The target was a leucine-rich repeat domain-containing protein from the diatom Skeletonema marinoi. Its binding site comprised an exposed, partly hydrophobic β-strand and the surrounding loops. All structures and binding outcomes described here were computed, and none was measured experimentally.

Target sequence: MAAEGDHIRRYNYTGRDGEVPDDVTHVTIDESVRVILANVFQFHSNIVEVIGPNVETVGRGAFYKCPSLRRVIMLGVEVVEKEAFMNCPALTDVECGKLEIIKYGTFGDCESLRSINLLSTKIVEECAFADTGLTEATFGSKLETIEEGAFYSCPALERITIPLKDGLITHDNTFQGSRRSGRGTNT

Starting minibinder: MLDLSIVKKAEGEYTLEDEDGNVRARLTVEDGEESYTKEFTEDDEDAEEYEVAFENFKKFYFSLR

Co-folded model of the target and the binder:
């Protein structure tokens, strides 16, 4: 059970596949850690803040259903794996500058997420920002691929800024056996 | 190169706008039917760049559905 905003329990994650105490509120990812393991913080209801100064990859589902998570600082993160922050409804502040690959469902149902730096982004997979509170999405010149449904059901989204460059690709056939049947009437 | 924005004007109504806010293309969606209109001609100095942006505009609509 998360305490109100005046309870603080700090935890230093050193990259081990071990149990994280249920009452942790503030996580520091040790400077030696480049990869946050899959599922390691999933379902932690009290985590409010995560700081990962040297994190390059956030593993699949690492923060899945962290209902109190508000702030993530990972300035060097390049890859966020499937569903890594899915169902983080309180998430408002994601500080990143090198985010390149955003996998399936990564920020799905982050209904309070209003903006995120996409200027280094190359790939946005299916449902990566589905059901978010994003108001705009501004891409840089590195953008290569945006999959179908990447911004599905984003009711506040008013503006998408795209780079004027050739070669931009949009498709969803990366997973042939997992294509959504009956949705793509234009295929 | 020009940066162009896809702007939602209303449910089922989108524009492709240049940095000055000039509309260069429109998309309307009624009953699942997409209808695109170019707002530039071959005489525009930037016509080739607008063609690239127009193709990207069509591709980005996939991300919204």
């Amino acid at each position: 059970m998360a305490a109100e905003g005046d309870h603080i329990r700090r935890y230093n994650y050193t990259g081990r596949d071990g149990e994280v105490p249920d009452d942790v509120t503030h996580v520091t990812i040790d400077e030696s850690v480049r990869v946050i393991l899959a599922n390691v913080f999933q379902f932690h209801s009290n985590i409010v803040e995560v700081i990962g100064p040297n994190v390059e990859t956030v593993g699949r589902g690492a923060f899945y259903k962290c209902p109190s998570l508000r702030r993530v600082i990972m300035l060097g993160v390049e890859v966020v794996e499937k569903e890594a922050f899915m169902n983080c409804p309180a998430l408002t502040d994601v500080e990143c500058g090198k985010l390149e690959i955003i996998k399936y469902g990564t920020f799905g149902d982050c209904e309070s997420l209003r903006s995120i730096n996409l200027l280094s982004t190359k790939i946005v997979e299916e449902c990566a920002f589905a059901d978010t509170g994003l108001t705009e999405a501004t891409f840089g010149s590195k953008l290569e691929t945006i999959e179908e449904g990447a911004f599905y059901s984003c009711p506040a989204l008013e503006r998408i800024t795209i780079p004027l460059k050739d070669g931009l690709i949009t498709h969803d056939n990366t997973f042939q056996g997992s294509r959504r049947s009956g949705r793509g009437t234009n295929t | 190169m020009l940066d162009l924005s896809i702007v939602k004007k209303a449910e089922g109504e989108y524009t492709l706008e240049d940095e000055d806010g000039n509309v260069r293309a429109r998309l309307t969606v009624e009953d699942g039917e997409e209808s695109y209109t170019k707002e530039f001609t071959e005489d525009d100095e930037d016509a080739e760049e607008y063609e690239v942006a127009f193709e990207n505009f069509k591709k980005f609509y996939f991300s919204l559905r």

Residues numbered up to 65 below belong to the binder, and higher numbers to the target. In the starting model, the binder's first strand paired with target residues E158 to I162, while its helix lay across the adjoining surface. Each mutant was made from and compared with the reference, the best design up to that point.

## Mutant 1

F57V + F62D was predicted to bind worse. In the helix, F57 had only grazed I162, whereas F62 had rested against E148 and formed a backbone hydrogen bond with G149. The mutant could not be placed reliably on the target. Aspartate may have been repelled by E148, although its effect was not separated from that of F57V.

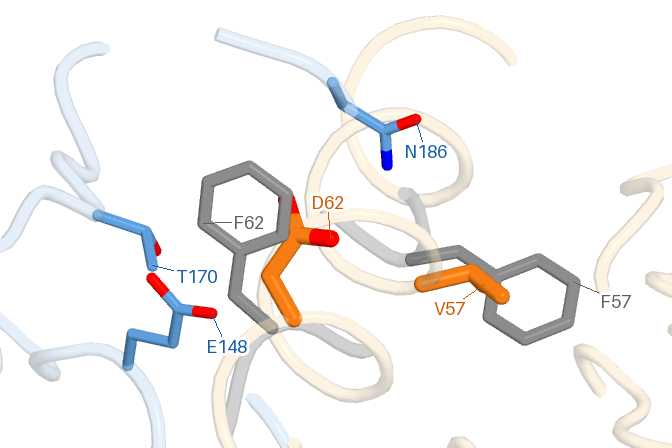
F62D and F57V overlaid on the reference pose near E148, T170 and N186, with old side chains gray, new ones orange and target residues blue. Throughout, dashed lines are the polar contacts of just the one model drawn; the text counts only contacts that most of the models share.

## Mutant 2

L2G + A53G + F57Y + R65M left predicted binding about the same, and the reference was retained. The binder shifted, G2 lacked the leucine's contact with L164, and M65 only brushed Y152 and R180 where arginine had formed a salt bridge with E148. Positions 53 and 57 remained peripheral. New packing of D3 against I162 and P163 may have offset the losses.

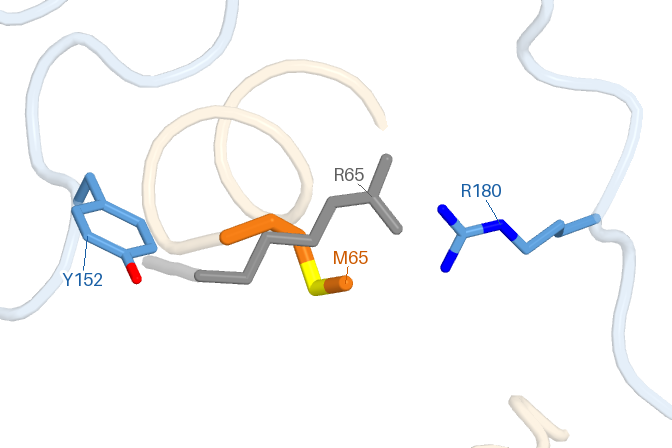
R65M near Y152 and R180, with the reference binder overlaid on the new pose.

## Mutant 3

N56E alone was predicted to bind far worse. N56 had projected from the helix onto L168, and no dependable pose emerged with glutamate there. A longer, charged side chain was probably hard to accommodate against this hydrophobic surface.

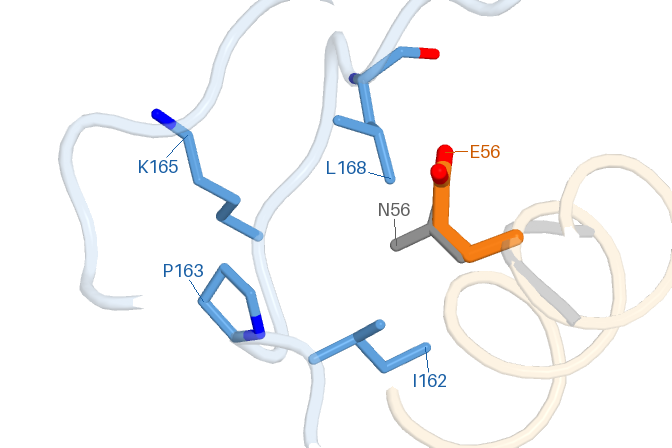
N56E overlaid on the reference pose beside I162, P163, K165 and L168.

## Mutant 4

With I6W + K8N + E34H + S63G, predicted binding was worse. I6, K8 and S63 had made backbone hydrogen bonds with I160, E158 and F151, respectively, while E34 had no consistent contact. The mutant's placement was uncertain. Tryptophan may have crowded the paired strands, or glycine may have loosened the end of the helix.

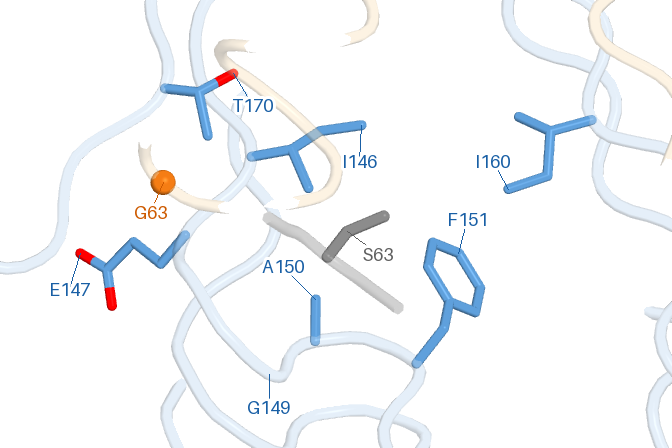
S63G overlaid on the reference pose near G149, A150 and F151.

## Mutant 5

I6T + R65Y was predicted to bind much worse and yielded no reliable complex. Threonine put a smaller, polar side chain where the strand had paired with I160, and tyrosine could not reproduce the salt bridge to E148. Because mutant 2 had tolerated losing that bridge, I6T was the likelier cause, though it was not tested alone.

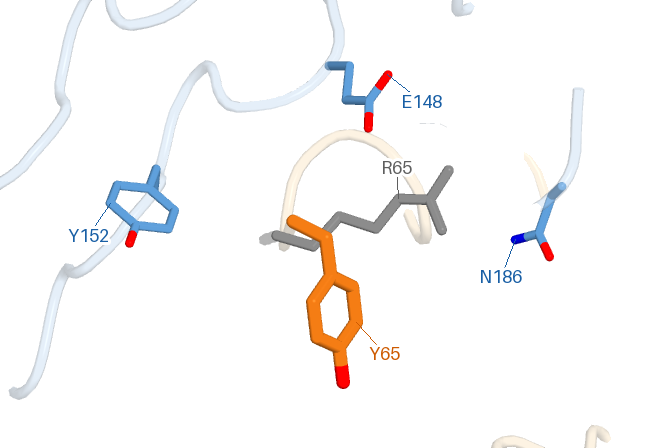
R65Y overlaid on the reference pose near E148, Y152 and N186.

## Mutant 6

S5R + K59E + F60V + R65H also gave far worse predicted binding. S5 had hydrogen-bonded to R159 and T161, K59 to the L168 backbone, and R65 had paired with E148. F60 had occupied a hydrophobic patch including I146, I160 and I162. Repulsion between R5 and R159 was plausible, but with so many changes and no trustworthy pose, no single substitution could be blamed.

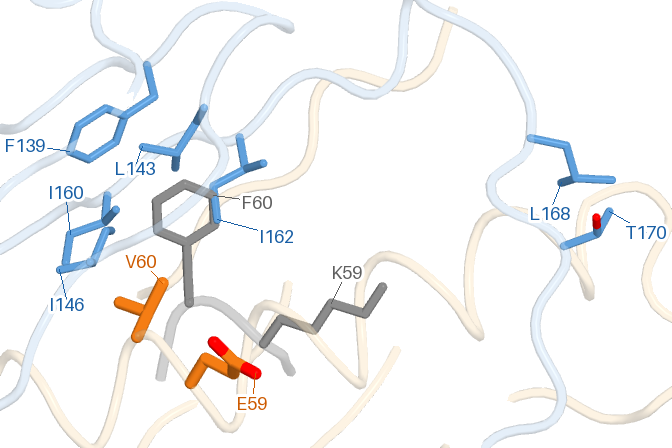
F60V and K59E with I146, I160, I162, L168 and T170.

## Mutant 7

The I6P + E17L mutant was predicted to bind far worse. Its pose was unresolved, but proline lacks an amide hydrogen and probably disrupted the backbone pairing of position 6 with I160. E17, on the second strand, had made only marginal contact with R159.

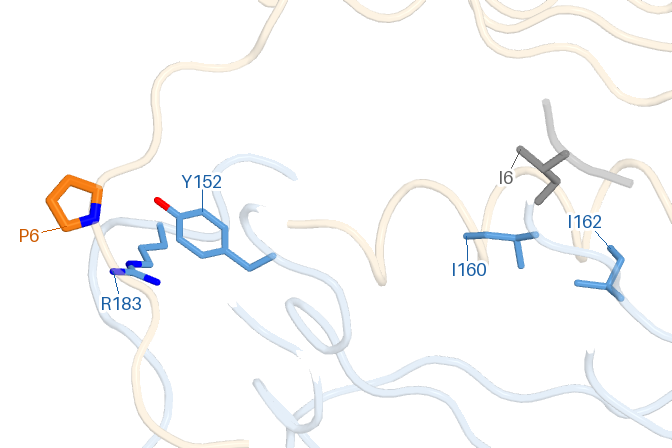
I6P overlaid on the reference pose near I160 and I162.

## Mutant 8

D3F was predicted to bind better and became the reference. Aspartate had merely skimmed the target from the first strand, whereas phenylalanine lay against G140, S141, T161, I162 and P163. The binder shifted, so that N56 exchanged L168 for a hydrogen bond to T170 and F60 left F139 and L143. The surface buried by the new ring presumably outweighed these losses.

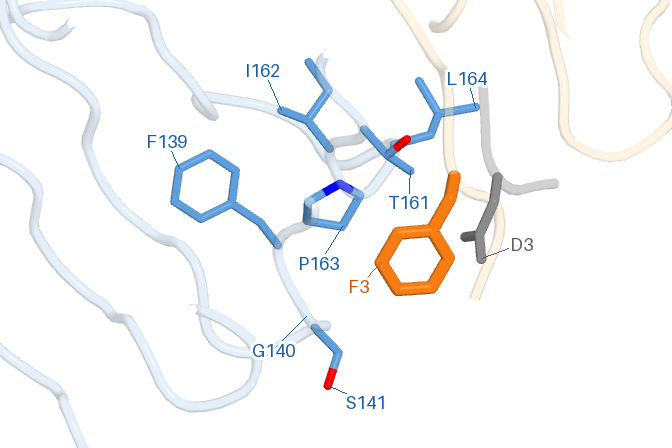
D3F beside G140, S141, T161, I162 and P163.

## Mutant 9

Adding L4Y + N56V gave better predicted binding, and both substitutions were carried forward. Y4 kept the leucine's backbone bond to I162 and its contact with L164. V56 traded the T170 hydrogen bond for packing against I162 and I169, and in the adjusted pose S63 bonded to the F151 backbone. Uncharged valine apparently fitted where glutamate had not, although either substitution could have supplied the gain.

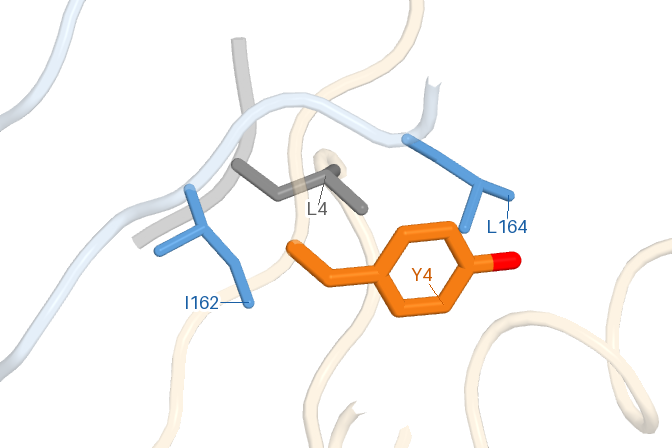
L4Y beside I162 and L164.

## Mutant 10

F3S + V52I was predicted to bind better and replaced the reference. S3 gave up most of the ring's contacts, while I52 lay against L164 as valine had. Elsewhere, Y4 gained packing with I162, and E17 formed a salt bridge with R159. The contacts at the substituted positions did not explain the improvement.

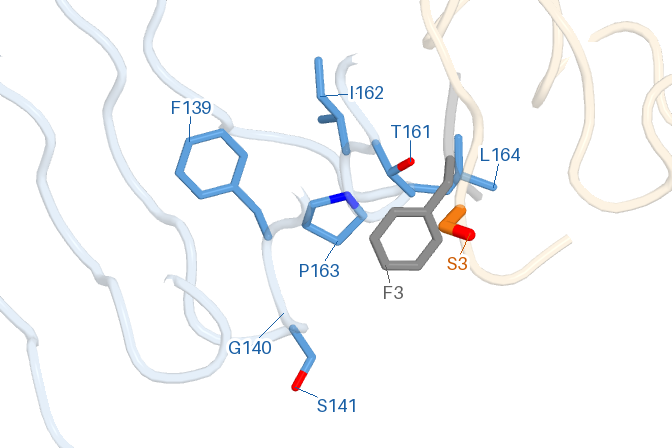
F3S beside G140, S141, T161, I162 and P163.

## Mutant 11

Predicted binding was better again for L2K + V56N + F60V + F62K, the next reference. K2 kept a backbone bond with L164 and added side-chain packing there. The restored N56 contacted I162 and L168 and hydrogen-bonded to the K165 backbone. V60 retained I160 and I162 but no longer reached I146 or F151.

Whereas F62 had by then lost consistent contact, K62 lay against E148 and formed a backbone bond with G149. A preference for positive charge near E148 would also fit mutant 1, but neither mutant isolated it.

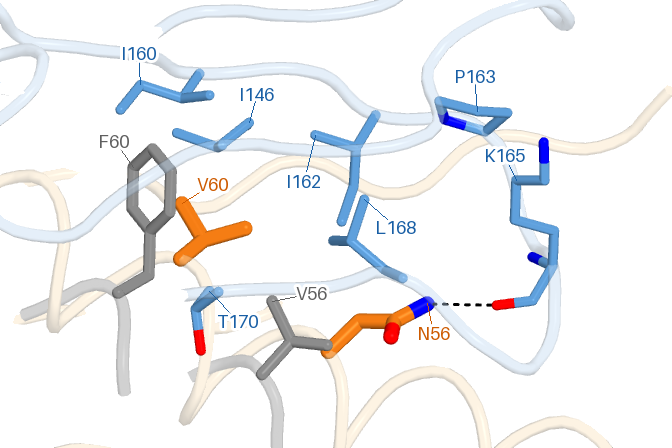
F60V and V56N with I146, I160, I162, K165 and L168.

## Mutant 12

A53K + K59R was predicted to bind far worse. K53 pressed against L164, which alanine had scarcely reached, and neighbouring I52 lost L164 and K165. R59 contacted H171 in place of the lysine's hydrogen bond to the L168 backbone and packing with T170. Crowding at position 53, loss of the lysine's contacts, or both may have been responsible.

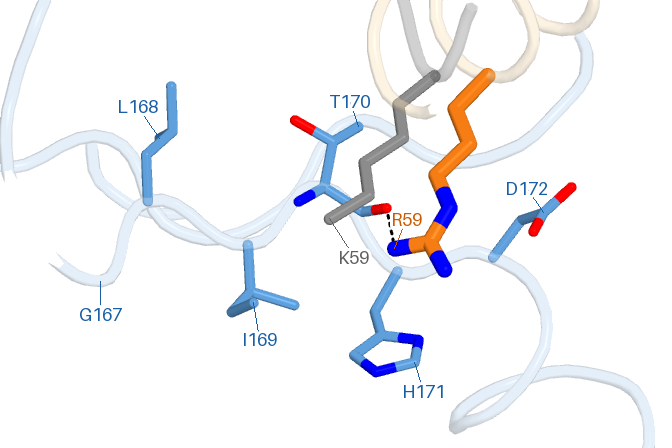
K59R near L168, T170 and H171.

## Mutant 13

For K2W + I6Q, predicted binding was much worse. The backbone partner of position 2 changed from L164 to I162, that of position 6 changed from I160 to E158, and Y4 lost its bond to I162. The strand had thus slipped by two residues, perhaps because isoleucine packing against I162 had helped to hold the register.

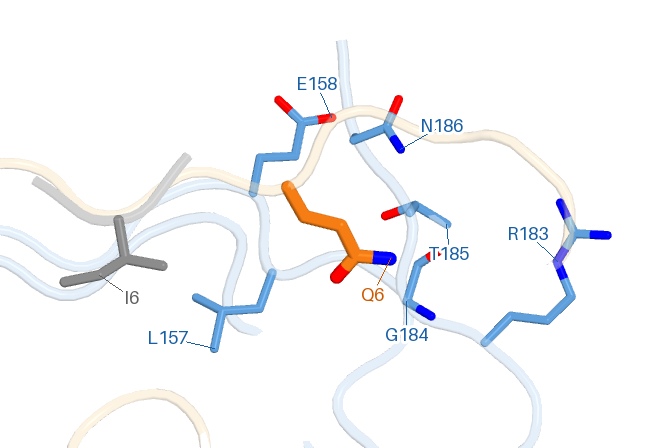
I6Q near L157 and E158, with the reference binder overlaid on the new pose.

## Mutant 14

S3E + V7I + E49D + I52D was predicted to bind far worse. E3 gained packing with T161, while I7 and D49 preserved contacts with R159 and L164, respectively. I52 had rested against L164, K165 and D166, but D52 made only glancing contacts. Replacing a hydrophobic side chain with a carboxylate beside L164 was the most plausible cause, though not an isolated one.

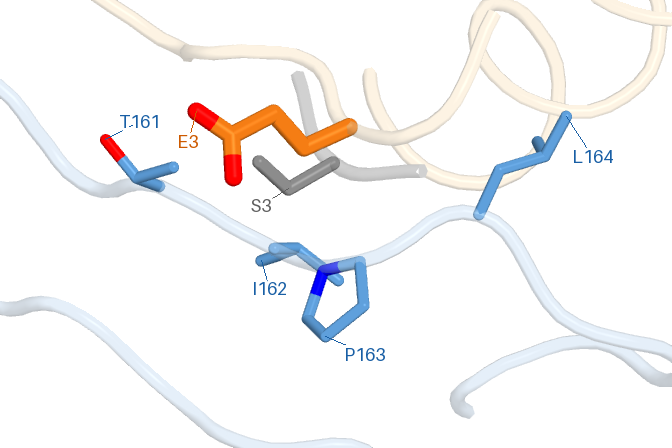
S3E beside T161, I162, P163 and L164.

## Mutant 15

S3F + L64I was predicted to bind better and was retained. F3 recovered the packing against G140, S141 and T161 to P163 that serine had lacked. I64 contacted I160 as leucine had, and R65 lost its backbone bond to G149. Together with mutant 8, this pointed to the ring as the likely source of the gain and suggested that mutant 10 had improved despite F3S.

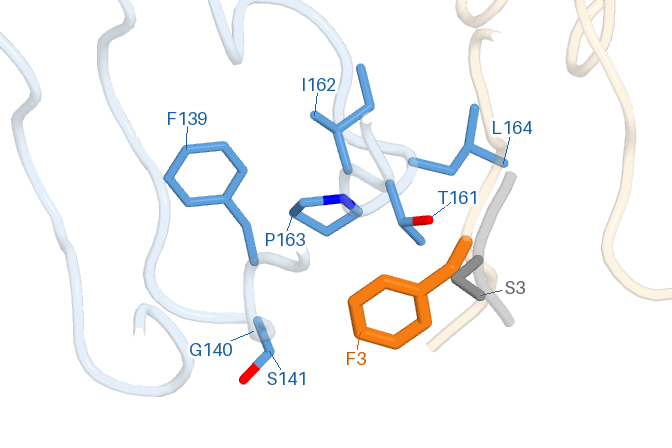
S3F beside G140, S141, T161, I162 and P163.

## Overall comparison

Mutant 15 ranked highest and was predicted to bind far better than the starting design, with a confidently modelled interface. It differed from the start by L2K + D3F + L4Y + V52I + F60V + F62K + L64I.

Final sequence: MKFYSIVKKAEGEYTLEDEDGNVRARLTVEDGEESYTKEFTEDDEDAEEYEIAFENFKKVYKSIR

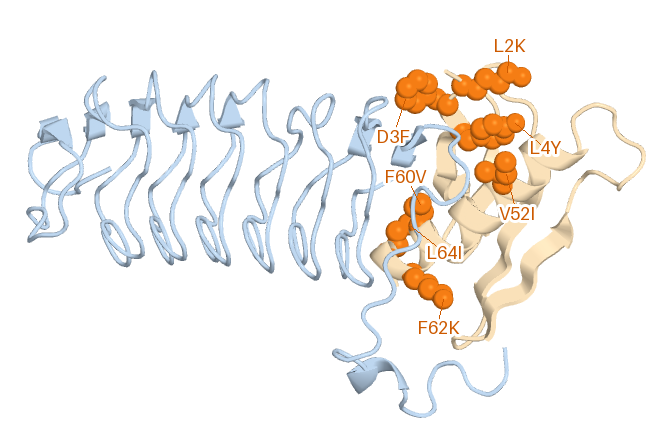
The final complex, with the target pale blue, the binder pale orange and side chains that differ from the start as orange spheres.

The predictions favored a binder strand held in register, with positions 2, 4, 6 and 8 bonded to the backbone of L164, I162, I160 and E158. Phenylalanine at position 3 had the most direct support. The best design also kept a small hydrogen-bonding residue at 5 and isoleucine at 6. Every mutant that replaced I6 fared worse, although each carried other substitutions.

Along the helix, the predictions favored a hydrophobic residue at 52 against L164, uncharged asparagine or valine at 56, and lysine at 59 near the L168 backbone. Position 60 accepted phenylalanine or valine over I160 and I162, and lysine appeared to suit position 62 beside E148. These preferences rested mostly on combined substitutions. The clearest feature to avoid was glutamate at 56, followed less certainly by proline in the pairing strand, acidic residues at 52 or 62, and lysine at 53 together with arginine at 59.